# Side-chain requirements for a minibinder to an ERAP1-like C-terminal domain

The site on this ERAP1-like C-terminal domain-containing protein from Adineta steineri poses a mixed chemical problem. A cluster of phenylalanines lies beside lysines and arginines, so a binder must cover a greasy surface while accommodating positive charge along its border. All structures and binding outcomes described here come from computation, not measurement.

Target sequence: MYSQDNVRMQDAYIGFGGCASSRVGRDIVWRFLQKNWIKLVERFSENSRFLIVFVESCLSNFVDEKIASQIQSFFDSANISTVTRAVKQVVETIHMRSRVLKRDSKAIEEYFKEK

Starting sequence of the 94-residue minibinder: SEEEYDEFDEVVFAFLDIMAIVDLMDVLKGMSGEDAKKKIKKEMKKKVKKKMSSDDFKKIMKKAKKLEKKNSAYKIIIKGLRKTLPKLIKEIEN

In silico complex, binder last:
């Protein structure tokens, strides 16, 4: 049950994760991360696991492919190896969410056309 | 405004400091030596309690309450962070 670490950390970040599920909240969180990334790395350098979960919790709820590209570009230029895998997972999650959203929207449109 | 962003960032960092201490508790799961684990856990508890009772943190909480009134997105984020504090304290005490 040691994979439960993600569950406990998710509980600790519920406030950020919850706000990141709305458009306004996602913008605030993304601005916060970009502005403060150097401080975050410096302040929490002894706890890379914390940074990994924080990045995942903050960014995984986006659905916009343009934002996924911005996230990838920002972290590529920041060149912090500890979060490279987390950023890759976030970007793939956003791509997957975007594909699901497009499919669901199309299905809803077709349903209402038949009515 | 930029001043609201700076105050919001200050509030978030204060909560992240506490959350990061609790996250280090997972390091204890891999350590041998029950006495060493107890000592580290006790020091982490002391550190969290000192931070949360400090005058600096009390000022942070006052700023947080003001931001909650000004912006509904700040309210959601700050309330969420505040809900994590009891969970963090409970994990440290156990």
């Amino acid at each position: 049950m040691y994979s439960q670490d993600n569950v406990r950390m998710q509980d600790a970040y519920i406030g950020f994760g919850g706000c990141a599920s709305s458009r306004v909240g996602r913008d605030i969180v993304w601005r916060f991360l970009q502005k403060n990334w150097i401080k975050l790395v410096e302040r929490f350098s002894e706890n890379s696991r914390f940074l990994i979960v924080f990045v995942e919790s903050c960014l995984s709820n986006f659905v916009d492919e343009k934002i996924a590209s911005q996230i990838q570009s920002f972290f590529d230029s920041a060149n912090i190896s500890t979060v490279t895998r987390a950023v890759k997972q976030v970007v793939e999650t956003i791509h997957m969410r975007s594909r699901v959203l497009k499919r669901d929207s199309k299905a809803i449109e077709e349903y209402f056309k038949e009515k | 405004s930029e001043e609201e962003y700076d105050e919001f960032d200050e509030v978030v960092f204060a909560f992240l400091d506490i959350m990061a201490i609790v996250d280090l508790m997972d390091v204890l799961k891999g350590m041998s030596g029950e006495d060493a684990k107890k000592k580290i856990k006790k020091e982490m508890k002391k550190k969290v309690k000192k931070k949360m009772s400090s005058d600096d943190f009390k000022k942070i909480m006052k700023k947080a309450k003001k931001l909650e009134k000004k912006n509904s997105a700040y309210k959601i984020i700050i309330k969420g962070l505040r809900k994590t504090l009891p969970k963090l304290i409970k994990e440290i005490e156990n």

The binder meets the target through its helices 1 and 4. Each round mutates the incumbent, the best design so far, and is judged against it.

## 1. L16K and I77Y

With L16K and I77Y, predicted binding drops sharply. Binder Leu16 in helix 1 lies among target Phe32, Phe44, Phe50 and Phe54, while Ile77 in helix 4 covers target Phe16, Cys19 and Ile28. The variant cannot be placed reliably. Burying a charge or crowding in a large ring could each explain this, and the starting design remains the incumbent.

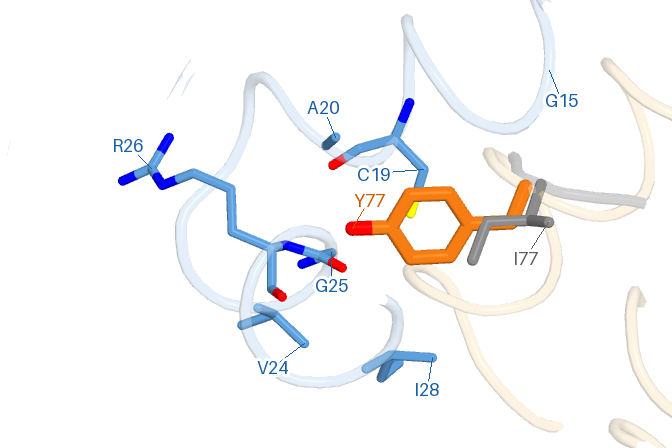
I77Y overlaid on the earlier design's pose near target Cys19, Gly25 and Ile28, with the old side chain gray, the new one orange and target residues blue, as in all close-ups. These views use one predicted model apiece and draw its polar contacts as dashes; the discussion ignores those that don't recur across predictions.

## 2. A73M and K87W

For A73M and K87W, modelled binding deteriorates greatly relative to the incumbent. Both positions are in helix 4, where Ala73 rests against target Val24 and Lys87 only grazes target Ile14. No dependable pose emerges for the variant. The added bulk may not fit, though neither mutation can be blamed individually, and both are dropped.

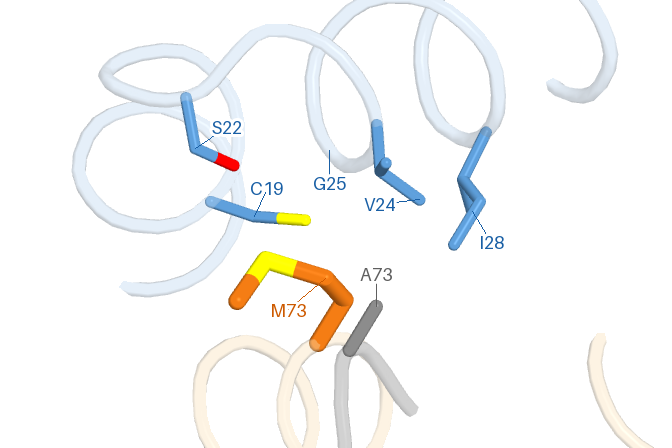
A73M beside target Cys19, Val24 and Ile28.

## 3. D23H

According to the structural model, D23H increases binding. Asp23 in helix 1 touches target Met9, Asn47 and Phe50 and hydrogen-bonds to Asn47. Histidine gives up that bond and lies against Met9 and Arg49. A largely neutral ring may suit this partly nonpolar spot better than a carboxylate, which is costly to strip of water. The variant becomes the incumbent.

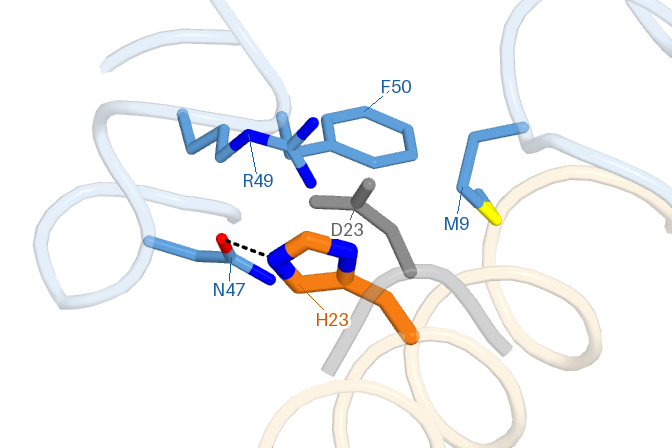
D23H with target Met9, Asn47, Arg49 and Phe50.

## 4. Y5E and A73N

With Y5E and A73N, binding rises in the model. Tyr5 in helix 1 leans on target Arg31; glutamate keeps that contact and forms salt bridges to Arg31 and Lys35, although binder Asp9 loses its own bridge to Arg31. In helix 4, Asn73 meets target Val24 and Ile28 more fully than alanine does. Charge pairing is a plausible source of the gain, but it is not isolated. Both mutations are carried forward.

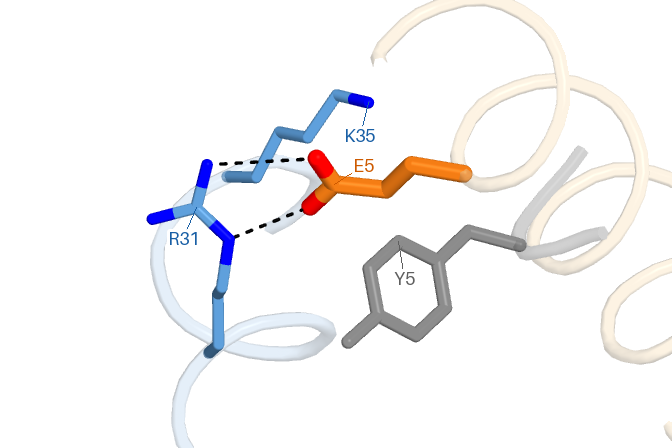
Y5E facing target Arg31 and Lys35.

## 5. D9Q

For D9Q, computed binding weakens against the incumbent. Asp9 in helix 1 contacts target Phe32, pairs with Lys35 and hydrogen-bonds to Asn36. Glutamine still touches Phe32 and Asn36 but makes neither polar interaction. Their loss probably outweighs the packing gained elsewhere, and Asp9 stays.

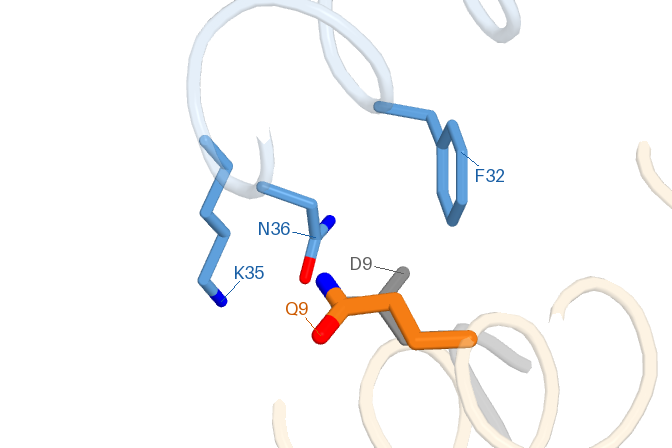
D9Q near target Phe32, Lys35 and Asn36.

## 6. M19F, D26L and N73A

The model indicates that M19F, D26L and N73A leave binding essentially unaffected. In helix 1, Met19 touches target Phe16 and Phe50, whereas phenylalanine reaches only Phe50. Position 26 skims target Met9 as either residue, and Ala73 keeps target Val24 but loses Ile28. These contacts appear to be modest contributors, unless their effects cancel. The incumbent stands.

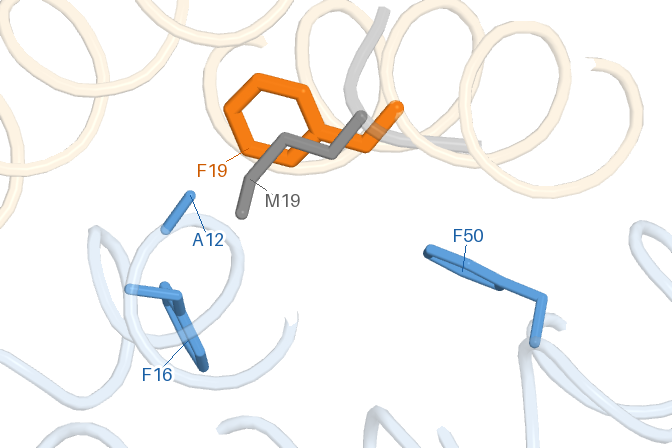
M19F among target Ala12, Phe16 and Phe50.

## 7. L16W

With L16W, predicted binding falls steeply. Tryptophan retains leucine's partners in the aromatic cluster and adds target Phe16 and Leu40. However, binder Ile77, Leu81 and Thr84 lose their respective contacts with target Gly25, Phe16 and Gly15. The large ring may prop helix 4 away from the surface, so that a locally fuller pocket costs packing elsewhere. Leu16 is retained.

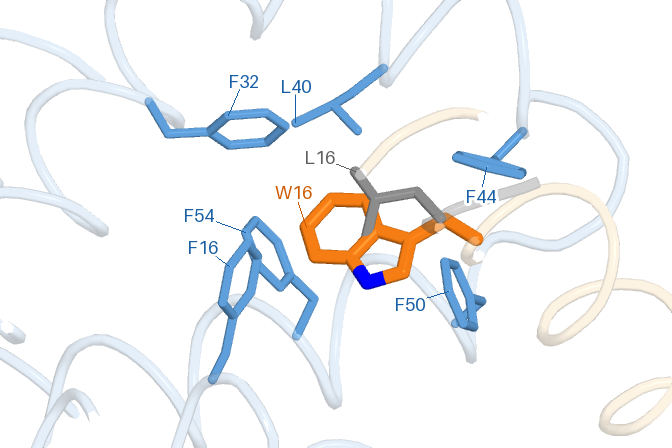
L16W surrounded by target Phe16, Phe32, Leu40, Phe44, Phe50 and Phe54.

## 8. H23F, A36G and N73A

For H23F, A36G and N73A, expected binding stays about level with the incumbent. His23 now lies against target Tyr13, Arg49 and Phe50; phenylalanine exchanges Tyr13 for Val53. Binder position 36, in helix 2, makes no lasting target contact, and Ala73 only brushes target Val24 and Ile28. Either ring seems acceptable at position 23, but none of these mutations is adopted.

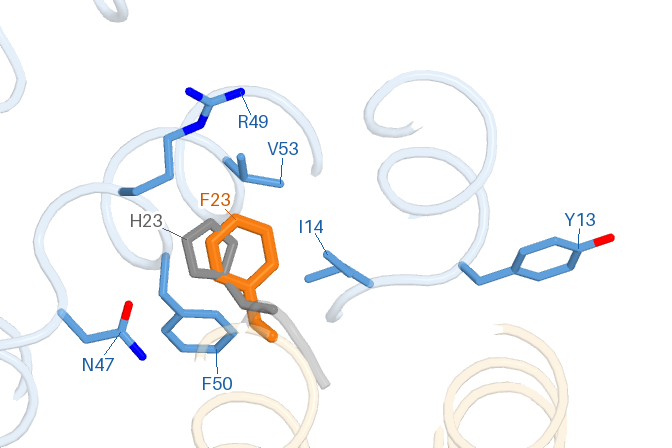
H23F near target Tyr13, Arg49, Phe50 and Val53.

## 9. L24N

According to the model, L24N makes little difference to binding. Leu24 in helix 1 has no persistent partner on the target, and asparagine merely grazes target Asn47. The position is probably too peripheral for this change in polarity to matter. The incumbent is unchanged.

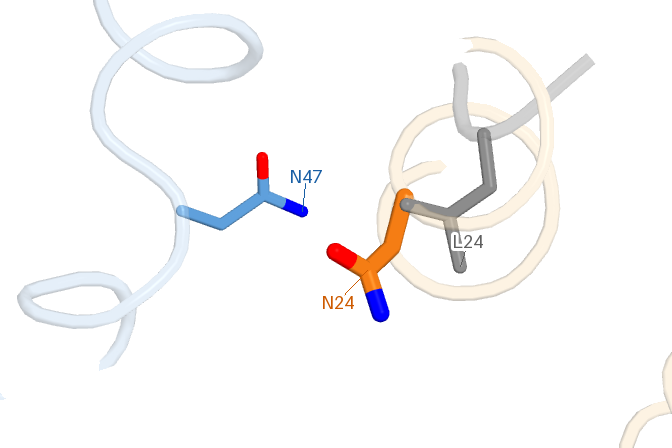
L24N beside target Asn47.

## 10. D9H and D17Q

With D9H and D17Q, modelled binding drops heavily. The mutations remove helix 1 carboxylates that pair with target Lys35 and Arg43, respectively, and the variant has no trustworthy placement. This agrees with round 5 in suggesting that the basic border needs acidic partners, although the share due to Asp17 is unresolved. Both aspartates stay.

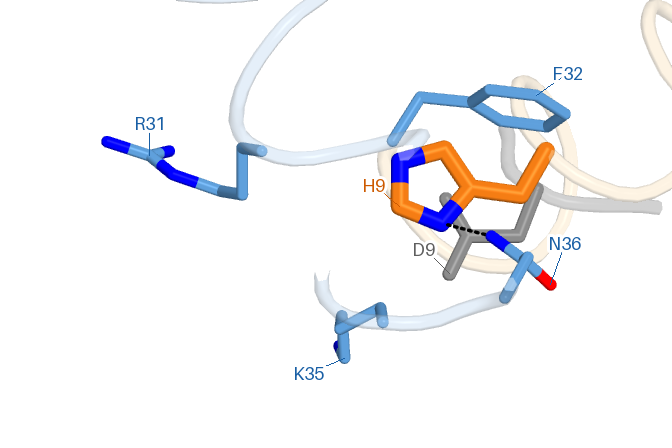
D9H near target Arg31, Phe32, Lys35 and Asn36.

## 11. L16F

For L16F, predicted binding declines relative to the incumbent. Like tryptophan, phenylalanine adds target Phe16 and Leu40 to leucine's contacts. Binder Thr84 gains a hydrogen bond to the backbone of target Ala12 but leaves Gly15, while binder Met19 and His23 lose target Phe50 and Arg49. The penalty is smaller than for tryptophan, consistent with a pocket that increasingly resists larger side chains. Leucine is kept.

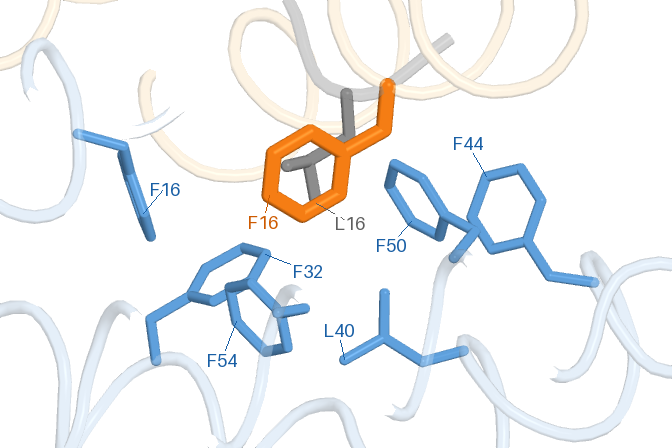
L16F within the pocket of target Phe32, Phe44, Phe50 and Phe54.

## 12. A20P, D26G and N73L

In the structural model, A20P, D26G and N73L greatly decrease binding. Ala20 in helix 1 nestles against target Phe44 and Phe50 and makes a backbone hydrogen bond to Asn47. Proline keeps the packing but loses the bond. Gly26 remains marginal, and Leu73 retains target Val24 and Ile28. Proline and glycine both tend to destabilize helices, so a disturbed helix 1 is a reasonable but unproven cause. The variant is discarded.

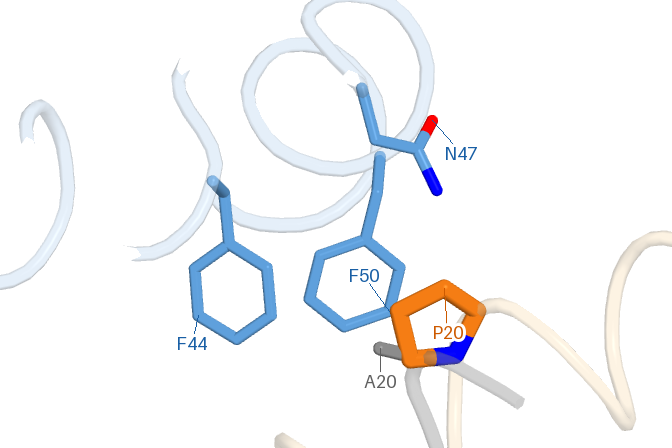
A20P against target Phe44, Asn47 and Phe50.

## 13. M19Q

With M19Q, computed binding falls sharply. Met19 lies against target Phe16 and Phe50, and the glutamine variant yields no credible pose. Lost nonpolar contact may contribute, but without a reliable structure the size of the effect is unexplained. The incumbent keeps methionine.

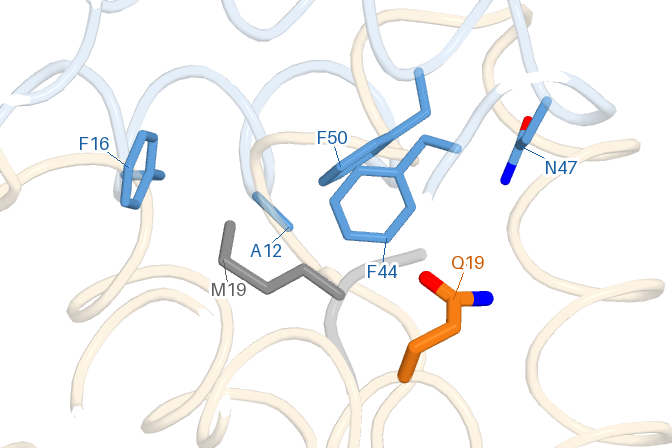
M19Q overlaid on the earlier design's pose, near target Phe16, Phe44 and Phe50.

## 14. A20G and D26L

For A20G and D26L, modelled binding remains about that of the incumbent. Gly20 gives up alanine's contacts with target Phe44 and Phe50 but preserves the backbone hydrogen bond to Asn47. Leu26 loses aspartate's faint touch on target Met9 and Tyr13. Taken with round 12, this hints that the backbone at position 20 matters more than the methyl group. Neither mutation is kept.

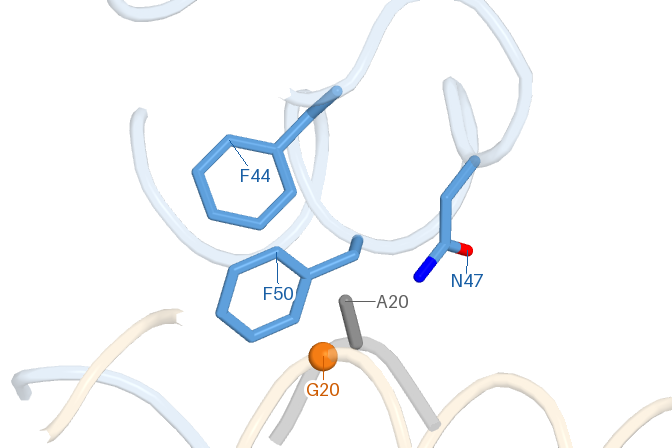
A20G with target Phe44, Asn47 and Phe50.

## 15. D9E, F13R and A20K

According to the model, D9E, F13R and A20K strongly reduce binding. Binder Phe13 in helix 1 spans target Phe32, Asn36, Lys39, Leu40 and Arg43, and the variant cannot be docked with any certainty. Arg13 would bring positive charge to a basic region, Lys20 would crowd target Phe44 and Phe50, and Glu9 would lengthen the partner of target Lys35. Their effects cannot be separated, and all are rejected.

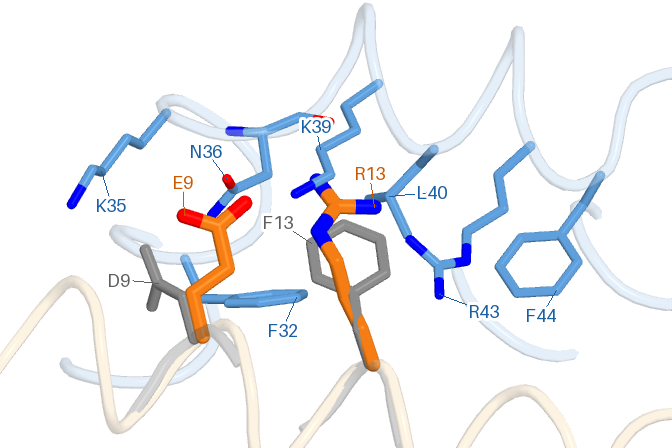
F13R and D9E overlaid on the earlier design's pose, near target Phe32, Lys35, Lys39 and Arg43.

## 16. M19E and D26L

With M19E and D26L, predicted binding rises. Glu19 trades methionine's contacts with target Phe16 and Phe50 for a hydrogen bond to the backbone of Gly15, while Leu26 stays clear of the target. Binder Phe8 now reaches target Phe16, and His23 reaches Ala12.

D26L appears without benefit in rounds 6 and 14, which points toward Glu19 without isolating it. A carboxylate may accept a backbone hydrogen bond more strongly than glutamine's amide, though the contacts do not fully explain the contrast with round 13. Both mutations enter the incumbent.

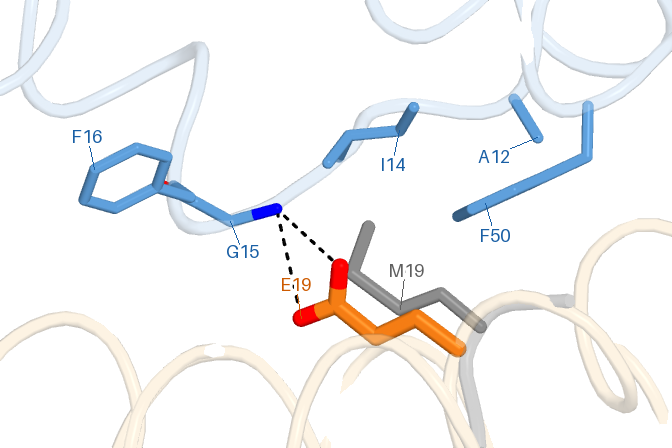
M19E near target Ile14, Gly15, Phe16 and Phe50.

## 17. V27Q, D55K and G80Q

For V27Q, D55K and G80Q, expected binding improves on the incumbent. Gln27 in helix 1 maintains valine's contact with target Arg49, and position 55 in helix 3 stays off the interface. In helix 4, Gln80 reaches target Cys19, where glycine makes no lasting contact. Filling this space and steadying the helix could both help, but the credit cannot be assigned. All three are carried forward.

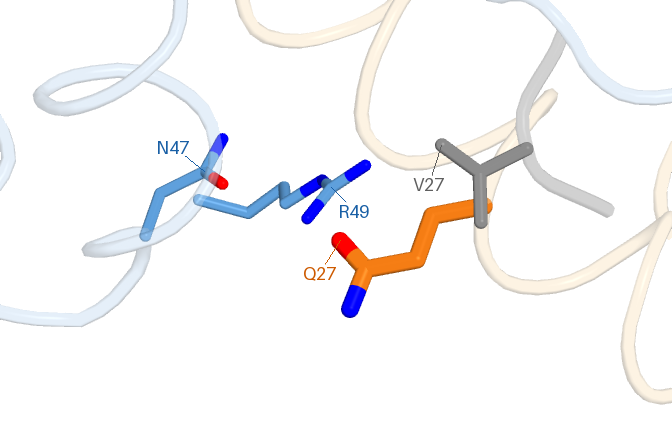
V27Q beside target Asn47 and Arg49.

## 18. D9K and E34H

The structural model has D9K and E34H decreasing binding. Lys9 still hydrogen-bonds to target Asn36, but loses the Lys35 salt bridge and sits close to the like-charged Lys39. Binder Glu5 and Asp6 also lose their bridges to target Arg31 and Lys35, respectively. Position 34 in helix 2 does not engage the target, so the charge reversal is the likelier cause. The incumbent is retained.

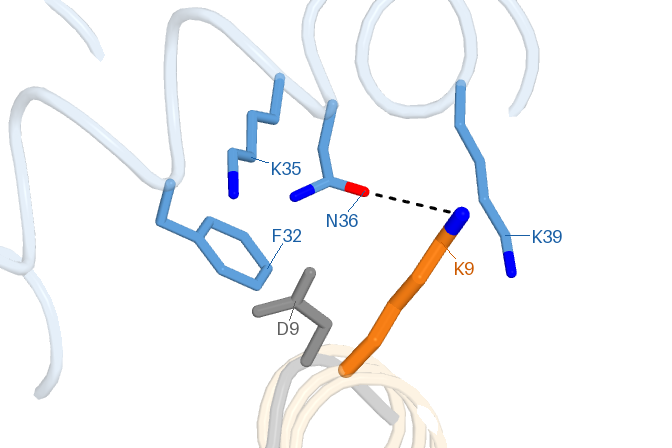
D9K among target Phe32, Lys35, Asn36 and Lys39.

## 19. F8H, D9N and K37W

With F8H, D9N and K37W, modelled binding drops markedly. Phe8 in helix 1 covers target Phe16 and Ile28, whereas histidine makes no sustained contact. Asn9 keeps only the hydrogen bond to target Asn36, and the same Glu5 and Asp6 bridges disappear as in round 18. Position 37 in helix 2 stays away from the target. Losing packing and charge pairing together probably explains the large effect, and the variant is discarded.

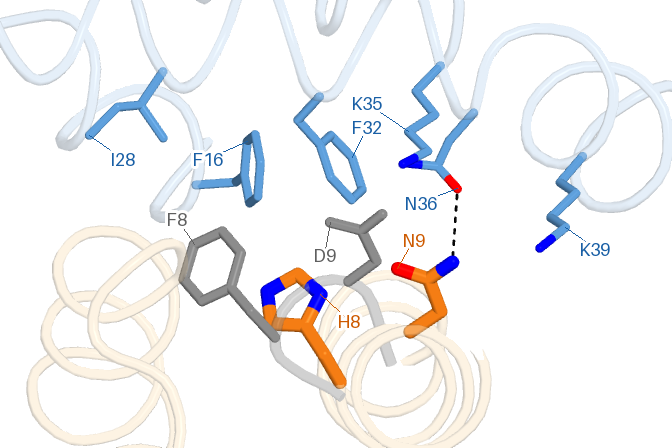
D9N and F8H near target Phe16, Ile28, Lys35 and Asn36.

## The best design and what the target favors

The best design is that of round 17, carrying Y5E, M19E, D23H, D26L, V27Q, D55K, A73N and G80Q. Its predicted binding is far better than that of the starting design, and its interface is modelled with confidence.

Final sequence: SEEEEDEFDEVVFAFLDIEAIVHLMLQLKGMSGEDAKKKIKKEMKKKVKKKMSSKDFKKIMKKAKKLEKKNSNYKIIIKQLRKTLPKLIKEIEN

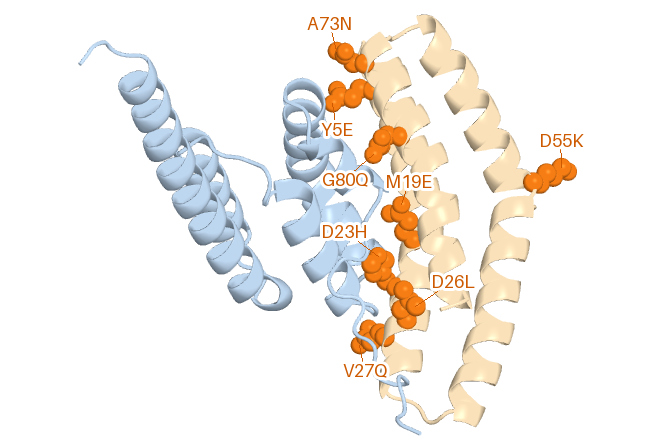
The final complex, with the target pale blue, the binder pale orange and side chains that differ from the start as orange spheres.

The predictions favor a nonpolar core built from binder Phe8, Val12, Phe13 and Leu16 over the target's phenylalanines, with leucine preferred to an aromatic ring at position 16. Helix 4 extends this surface through Ile77, Gln80, Leu81 and Thr84 around target Gly15, Phe16 and Cys19.

Along the basic border, they favor acids at binder positions 5, 6, 9 and 17, facing target Arg31, Lys35 and Arg43, with the clearest evidence for Asp9. At the other end of the site, the preferred combination is glutamate at position 19 for the backbone of target Gly15, a small residue at 20 that preserves the backbone bond to target Asn47, and a ring at 23 near target Phe50. Binder positions 24 and 26 appear tolerant.

The predictions argue against enlarging Leu16, neutralizing or reversing Asp9, and placing glutamine at position 19. With less certainty, because they are only tested in combination, they also disfavor proline at 20, histidine at 8 and positive charges at 13, 16 or 20.